# Designing a minibinder against YerC/YecD

The target is the bacterial TrpR-related protein YerC/YecD.

Target sequence: MQLSSRKLNKNIEKQVFGLLYQVVNDLKSEDEVTTVMNDILSQTEKLAVAKRLAIAMFLDKGRSYDNIRETLKVSSATIASVQEMIGNPGFQLALRKVKAEEWADQWGEKISNLFKSIKLS

Starting binder sequence: GKEELDAAIEDFLRRVGGFLRRLGNDIMDMLGEVKEYGLSAEETAELARQVAEKHRVEFDALFKEMLELFAAIEEQKAIEAAQ

Predicted starting complex, target first:
């Protein structure tokens, strides 16, 4: 989405960002997050945001720039931008959430497989 | 019967998934704090104990339910083998 070059009043700008942060903070489920994000963001906007998070994930896992560029179809400049910011608190918080989810998925799968094994024995 | 047992297992796995997510978030927050502040081994152990204590009751309940489901699976298999 291409934004107007007209500048927002400082107080209105604060209110507009505040509205966004408050709505996001009040979402209570994955379904609510998905529904709201799908409606208020264009596909291009969602992809741009999602790719920045994915770049941080791949950098944290030690993936090469060539691999990230080919997998995510992003420029080296974009990867470098994320790498400069990956130590920032916001990126680190997001990465911790991703790692916690991966950990939970791994253990959830192990437990699910245990039930399958017991059923078959 | 078997359909009710399978539904109970799926519901249990869903609740375990939620528990693991909450526990995982607390573990990752703790590790982030250890890294950011350079906590000692003793300070890290105390934080780990606090995380474990926070989740202990829910873990114990889920573990007990898991054993009950294992027993229910064996009972169902015995019923089906007798038919």
């Amino acid at each position: 989405m291409q934004l107007s070059s007209r500048k927002l009043n400082k107080n209105i700008e604060k209110q507009v960002f505040g509205l966004l942060y408050q709505v996001v903070n009040d979402l209570k489920s994955e379904d609510e997050v998905t529904t709201v994000m799908n409606d208020i963001l264009s596909q291009t906007e969602k992809l741009a945001v999602a790719k920045r998070l994915a770049i941080a994930m791949f950098l944290d896992k030690g993936r090469s720039y060539d691999n990230i560029r080919e997998t995510l179809k992003v420029s080296s400049a974009t990867i470098a931008s994320v790498q400069e910011m990956i130590g920032n608190p916001g990126f680190q918080l997001a990465l911790r959430k991703v790692k916690a989810e991966e950990w939970a998925d791994q253990w959830g799968e192990k437990i699910s497989n245990l039930f399958k094994s017991i059923k078959l024995s | 019967g078997k359909e009710e047992l399978d539904a109970a297992i799926e519901d249990f796995l869903r609740r375990v998934g939620g528990f693991l997510r909450r526990l995982g978030n607390d573990i990752m927050d703790m590790l982030g704090e250890v890294k950011e502040y350079g906590l000692s081994a003793e300070e890290t152990a105390e934080l780990a104990r606090q995380v474990a204590e926070k989740h202990r009751v829910e873990f114990d309940a889920l573990f007990k339910e898991m054993l009950e489901l294992f027993a229910a699976i064996e009972e169902q298999k015995a019923i089906e083998a007798a038919q």

All structures and binding effects here are computed predictions, not laboratory measurements.

## 1. G17R

Q: Binder G17 has no steady target contact. Is the interaction likely to be reinforced by G17R?

A: No, predicted binding is left about as is, and the starting design remains the baseline. The arginine forms a salt bridge with target D105 and rests on G108; competition from water may offset the attraction.

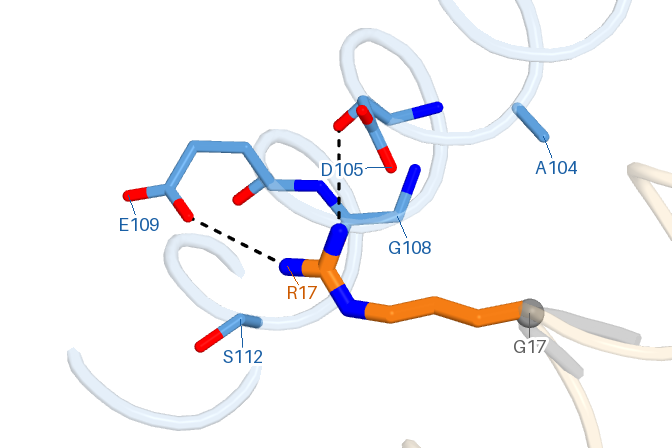
G17R near target D105 and G108, with the old side chain gray, the new one orange and target residues blue. Here and below, any dashes link polar atoms that lie close in one sampled model; the text follows the consensus of the predictions, so the two can differ.

## 2. N25H

Q: Binder N25 only grazes target K97 and A100. True or false: with N25H, the design binds less well than the baseline?

A: False; it is predicted to bind better, and the swap is kept. Histidine lies against both residues and hydrogen-bonds to target E101. Its ring probably adds surface while offering a polar partner to the acid.

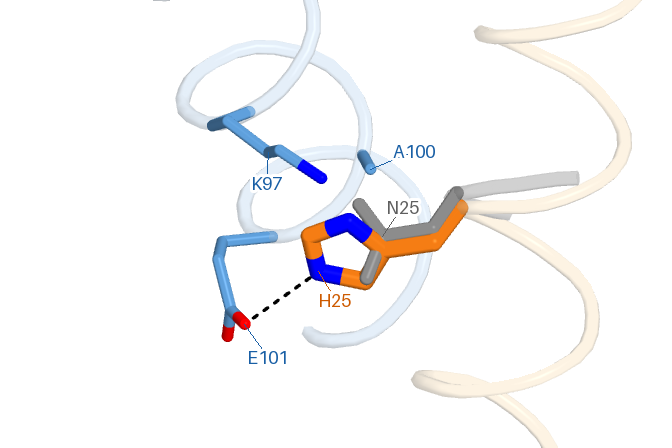
N25H beside target K97, A100 and E101.

## 3. G17R, G24A

Q: Binder G17 lacks a steady partner, and G24 brushes target A100 and W103. Are G17R and G24A a help, a hindrance or neither?

A: A predicted help, and both join the baseline. The alanine nestles against target A100 and W103, while the arginine meets G108 and pairs with E109. Binder D29 and K35 gain polar links to target K97 and Q92, though binder I27 leaves W103. Alanine may fill a small gap and steady the helix, but it is not tested alone.

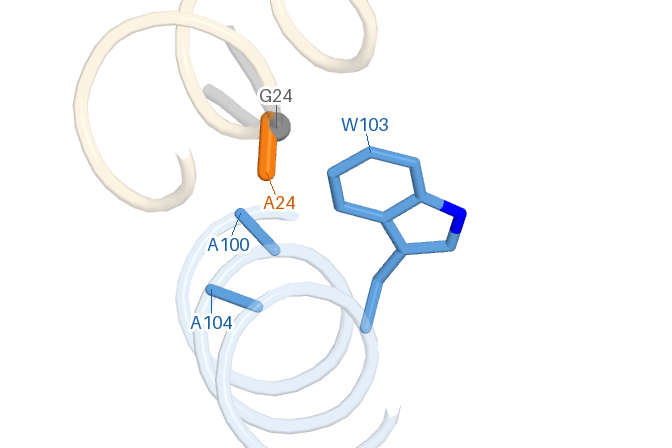
G24A beside target A100, W103 and A104.

## 4. F12M, L69N, I73A

Q: Binder F12, L69 and I73 surround target F115, with I73 also reaching I118 and K119. Does the variant with F12M, L69N and I73A gain or lose affinity?

A: It loses predicted affinity. The methionine and asparagine still touch target F115, but the alanine retains only I118, and binder M66 loses F115. A thinner, more polar cover for that aromatic ring is a likely cause.

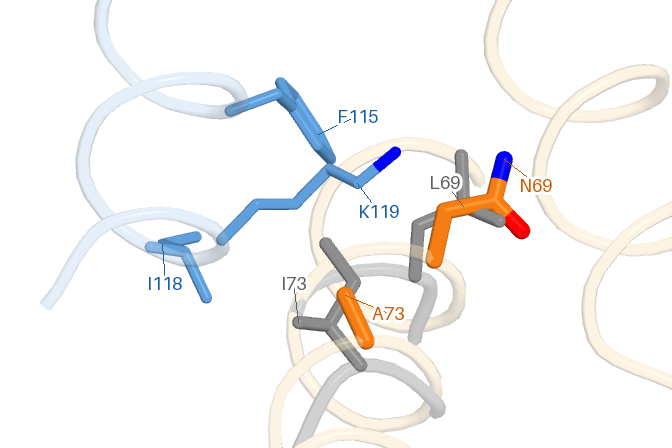
I73A and L69N near target F115, I118 and K119.

## 5. I9F, D29Y, F70M

Q: Binder I9 touches target F115, D29 pairs with target K97, and F70 covers target L114, F115 and I118. Would I9F, D29Y and F70M strengthen the grip?

A: No, the modelled grip is far weaker, and the binder cannot be placed reliably. Reshaping the hydrophobic cluster and removing a charge could both contribute.

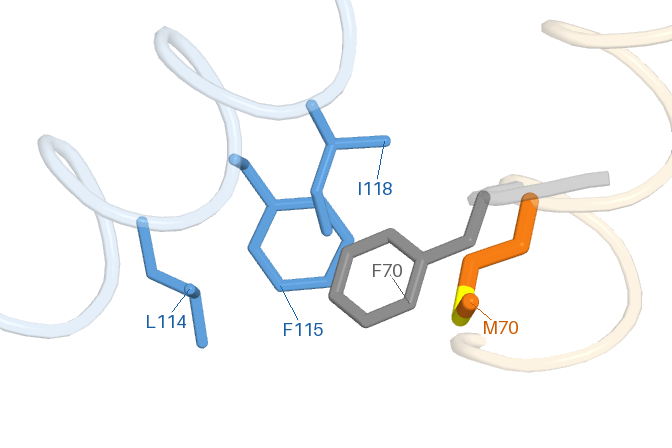
F70M near target L114, F115 and I118.

## 6. A24V

Q: Binder A24 sits against target A100 and W103. Should the A24V variant bind worse than the baseline?

A: Yes, far worse in the prediction, with no dependable bound arrangement. Valine branches close to the backbone, so it may crowd this snug spot, and it favors helices less than alanine does.

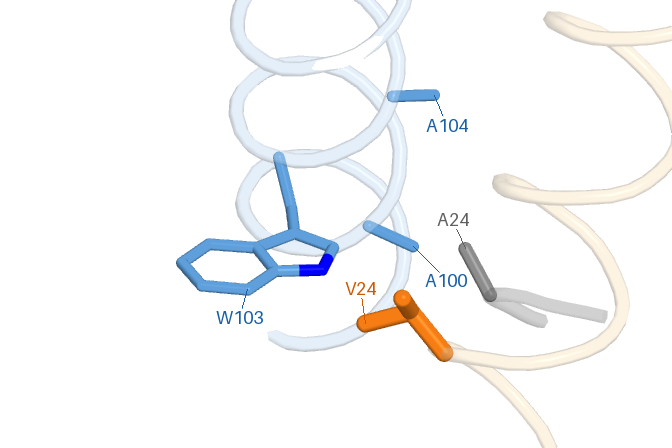
A24V beside target A100, W103 and A104.

## 7. H25Y, I73V

Q: Binder H25 contacts target K97, A100 and E101, while I73 contacts target F115, I118 and K119. Are H25Y and I73V likely to reinforce the interaction?

A: No, it is predicted to be badly undermined. Tyrosine lies on target L93 and K97 without the E101 hydrogen bond, and valine falls short of F115. Binder D29 loses its salt bridge, while R17 switches to target E101 and D105. Losses at both swapped sites plausibly outweigh the new contacts.

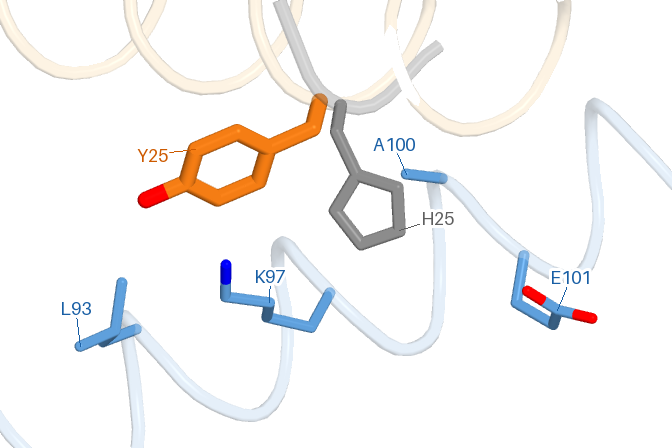
H25Y among target L93, K97, A100 and E101.

## 8. D6E, R17G

Q: Binder D6 pairs with target K119, and R17 meets target G108 and E109. True or false: with D6E and R17G, the design no longer binds as well?

A: True, it is expected to bind less well. Neither new residue holds a steady contact, and binder I73 and K77 lose target K119 and S121, respectively. The missing salt bridges may explain this, though their shares cannot be separated.

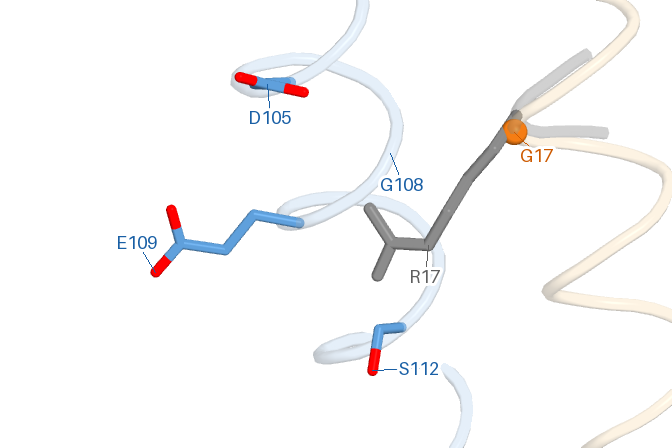
R17G near target G108 and E109.

## 9. I9R, K77R

Q: Binder I9 rests on target F115, and K77 hydrogen-bonds to target S121 and the I118 backbone. What is the verdict on I9R with K77R: help, hindrance or neither?

A: A large predicted hindrance. R9 still touches F115, but R77 trades the hydrogen bonds for contact with target L120. Binder D6 and I73 lose target K119, and binder M66 loses F115. Charge beside the ring and lost hydrogen bonds may both cost.

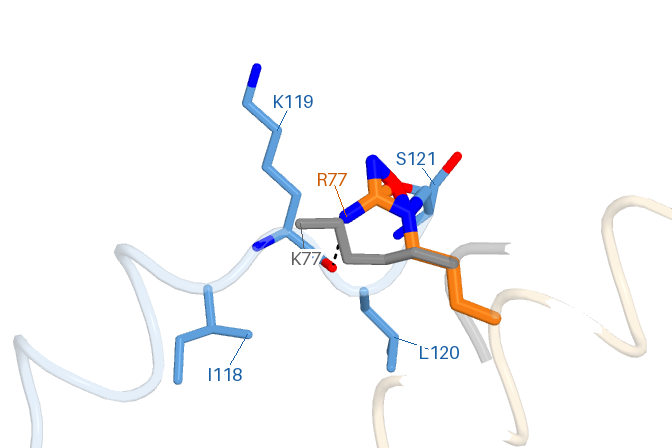
K77R near target I118, L120 and S121.

## 10. I9K

Q: Binder I9 offers target F115 a hydrophobic surface. Does the I9K variant gain or lose affinity?

A: It loses a great deal of predicted affinity. Lysine still reaches F115, but binder M66 no longer does, and binder D6 and K35 lose target K119 and Q92. A positive charge probably suits this oily cluster poorly and may repel K119.

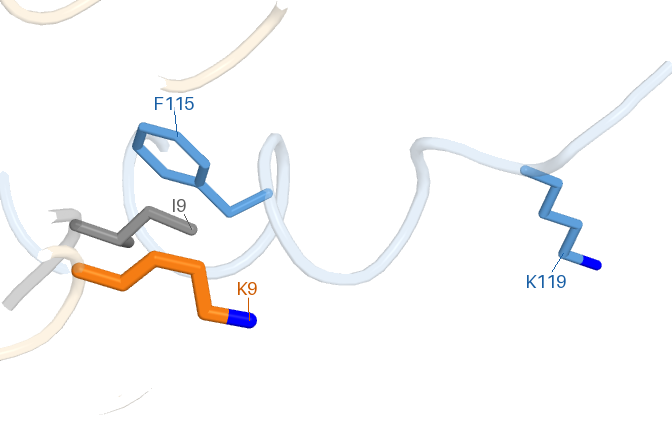
I9K beside target F115 and K119.

## 11. R17H, L23Y, A24L

Q: Binder R17 meets target G108 and E109; L23 and A24 touch target W103, and A24 also A100. Would R17H, L23Y and A24L tighten the grip?

A: No, the computed grip weakens sharply, and no trustworthy placement emerges. Two enlarged side chains beside W103 may hold the helices apart, although replacing the arginine could also matter.

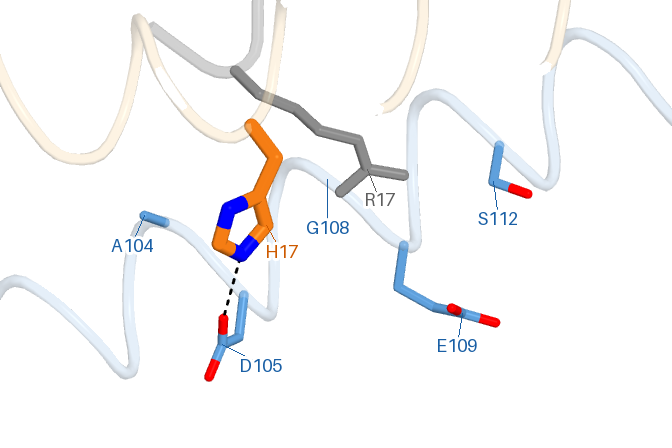
R17H near target D105, G108 and E109.

## 12. L23G, A24F

Q: Binder L23 and A24 share target W103, with A24 also on A100. Should the variant carrying L23G and A24F bind worse than the baseline?

A: Yes, it is predicted to bind worse. Glycine gives up W103, while phenylalanine spreads over target K99, A100 and W103. New backbone hydrogen bonds appear, but binder R17 and H25 lose their polar links to target E109 and E101. A large residue can thus fit at position 24, perhaps because its neighbor shrinks, but the pair seems to disturb nearby contacts.

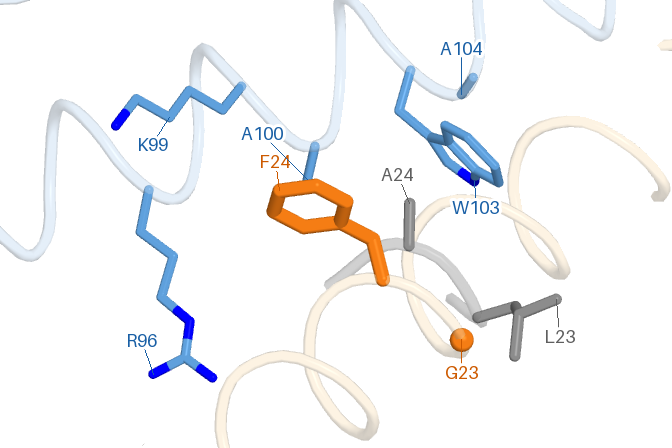
A24F and L23G near target K99, A100 and W103.

## 13. V16A

Q: Binder V16 only skims target I111. Is V16A likely to reinforce the interaction?

A: No, the predicted interaction is about the same, and the baseline stands. Alanine has no steady contact, and binder K35 loses its hydrogen bond to target Q92, suggesting that neither contact carries much weight.

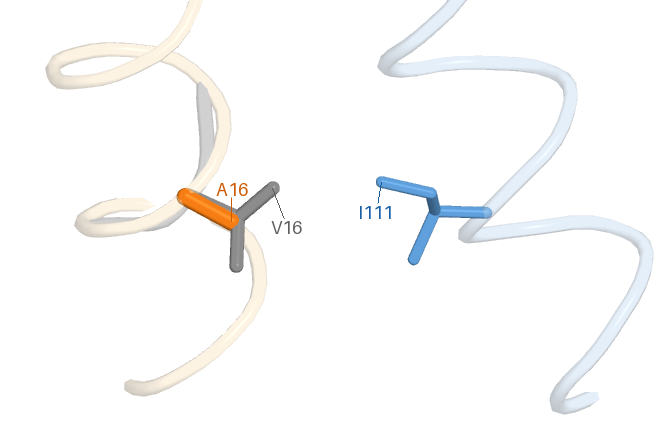
V16A near target I111.

## 14. L69W, I73Y, E74Y

Q: Binder L69 and I73 touch target F115, I73 also meets I118 and K119, and E74 grazes target I118 and S121. True or false: L69W, I73Y and E74Y leave the design binding less well?

A: True, far less well by prediction, with no reliable bound structure. Three bulky aromatics may overfill an already well-packed patch.

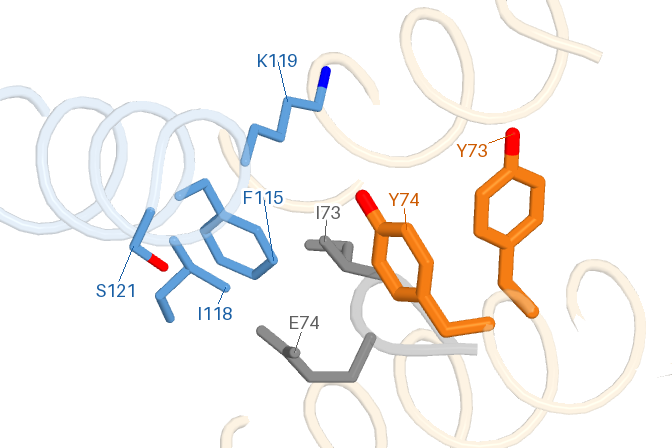
I73Y and E74Y near target F115, I118, K119 and S121, with the variant laid onto the baseline's pose.

## 15. L13V, L20I, I73E

Q: Binder L13 lies on target I111, S112 and F115; L20 on target W103, A104 and W107; and I73 on target F115, I118 and K119. Are L13V, L20I and I73E a help, a hindrance or neither?

A: A severe predicted hindrance, leaving the binder's position uncertain. Branching near the backbone may spoil the fit the leucines provide, while glutamate brings charge to a hydrophobic patch.

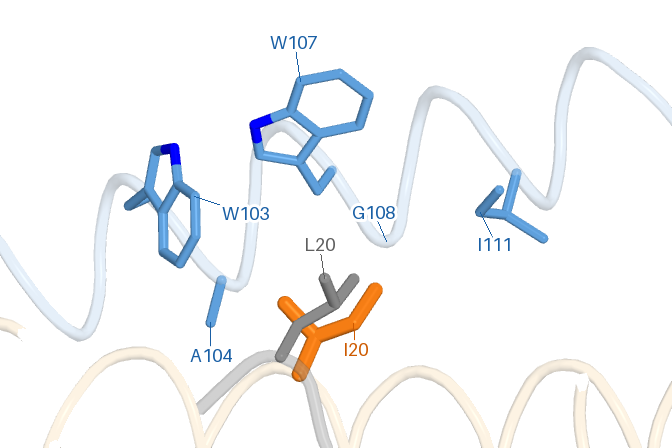
L20I near target W103, A104 and W107.

## 16. R21S, R56K, V57P

Q: Binder R21 forms a salt bridge with target E101, while binder R56 and V57 have no steady target contact. Do R21S, R56K and V57P bring a gain or a loss of affinity?

A: A predicted gain, and all three enter the baseline. Serine hydrogen-bonds to E101, and binder R17 moves from target G108 and E109 to E101, A104 and D105. The shorter side chain may make room for R17. Binder K56 and P57 stay off the target, so contacts cannot explain any part they play.

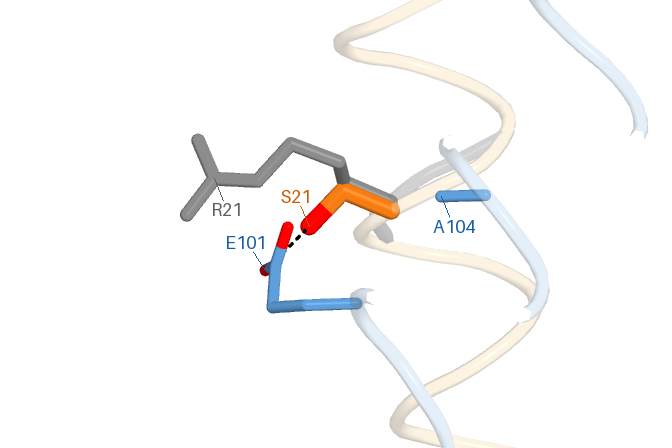
R21S beside target E101 and A104.

## 17. V16M, L20M, E74D

Q: Binder V16 and E74 lightly touch target I111 and I118, respectively, and L20 sits on target W103, A104 and W107. Would V16M, L20M and E74D strengthen the grip?

A: No, modelled binding stays roughly where it is, and the swaps are not kept. M16 settles against I111, M20 keeps leucine's partners, and D74 has no steady contact. Flexible, hydrophobic methionine seems an adequate substitute here.

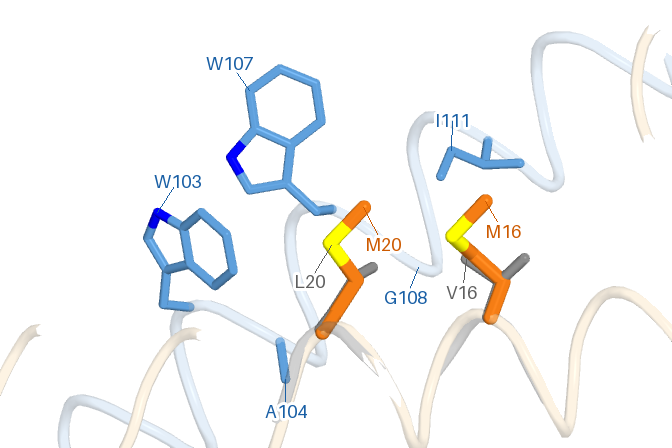
L20M and V16M near target W103, W107 and I111.

## The resulting design

The best design is variant 16, which carries G17R, R21S, G24A, N25H, R56K and V57P. It is predicted to bind far better than the start, with a confidently modelled interface.

Final sequence: GKEELDAAIEDFLRRVRGFLSRLAHDIMDMLGEVKEYGLSAEETAELARQVAEKHKPEFDALFKEMLELFAAIEEQKAIEAAQ

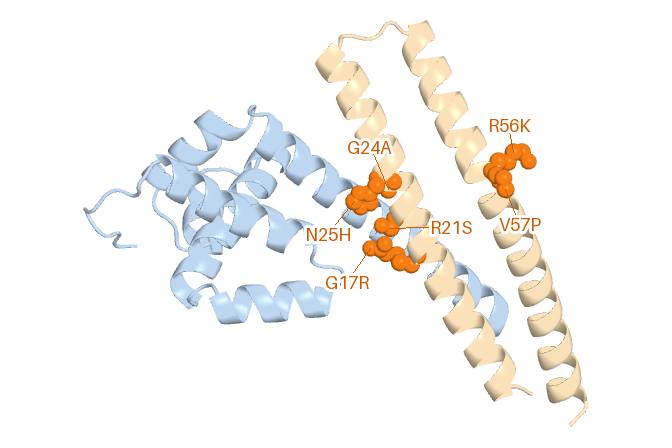
The final complex, with the target pale blue, the binder pale orange and side chains that differ from the start as orange spheres.

## What this target wants

The predictions favor a hydrophobic cradle for target F115 and its neighbors, built from binder I9, F12, L13, M66, L69, F70 and I73. At its edge, binder D6 pairs with target K119, and K77 hydrogen-bonds to target S121 and the I118 backbone.

Around target A100 and W103, they favor nonpolar side chains on the binder: leucine or methionine at 20, L23, a small alanine at 24, and M28. Target E101 is served by binder H25, S21 and R17, with the arginine also pairing with target D105.

The clearest things to avoid are lysine at binder position 9 and valine at 24. Combined swaps also caution against larger residues at 24, giving up the hydrogen bonds of H25 or K77, and shrinking, charging or overfilling the cradle.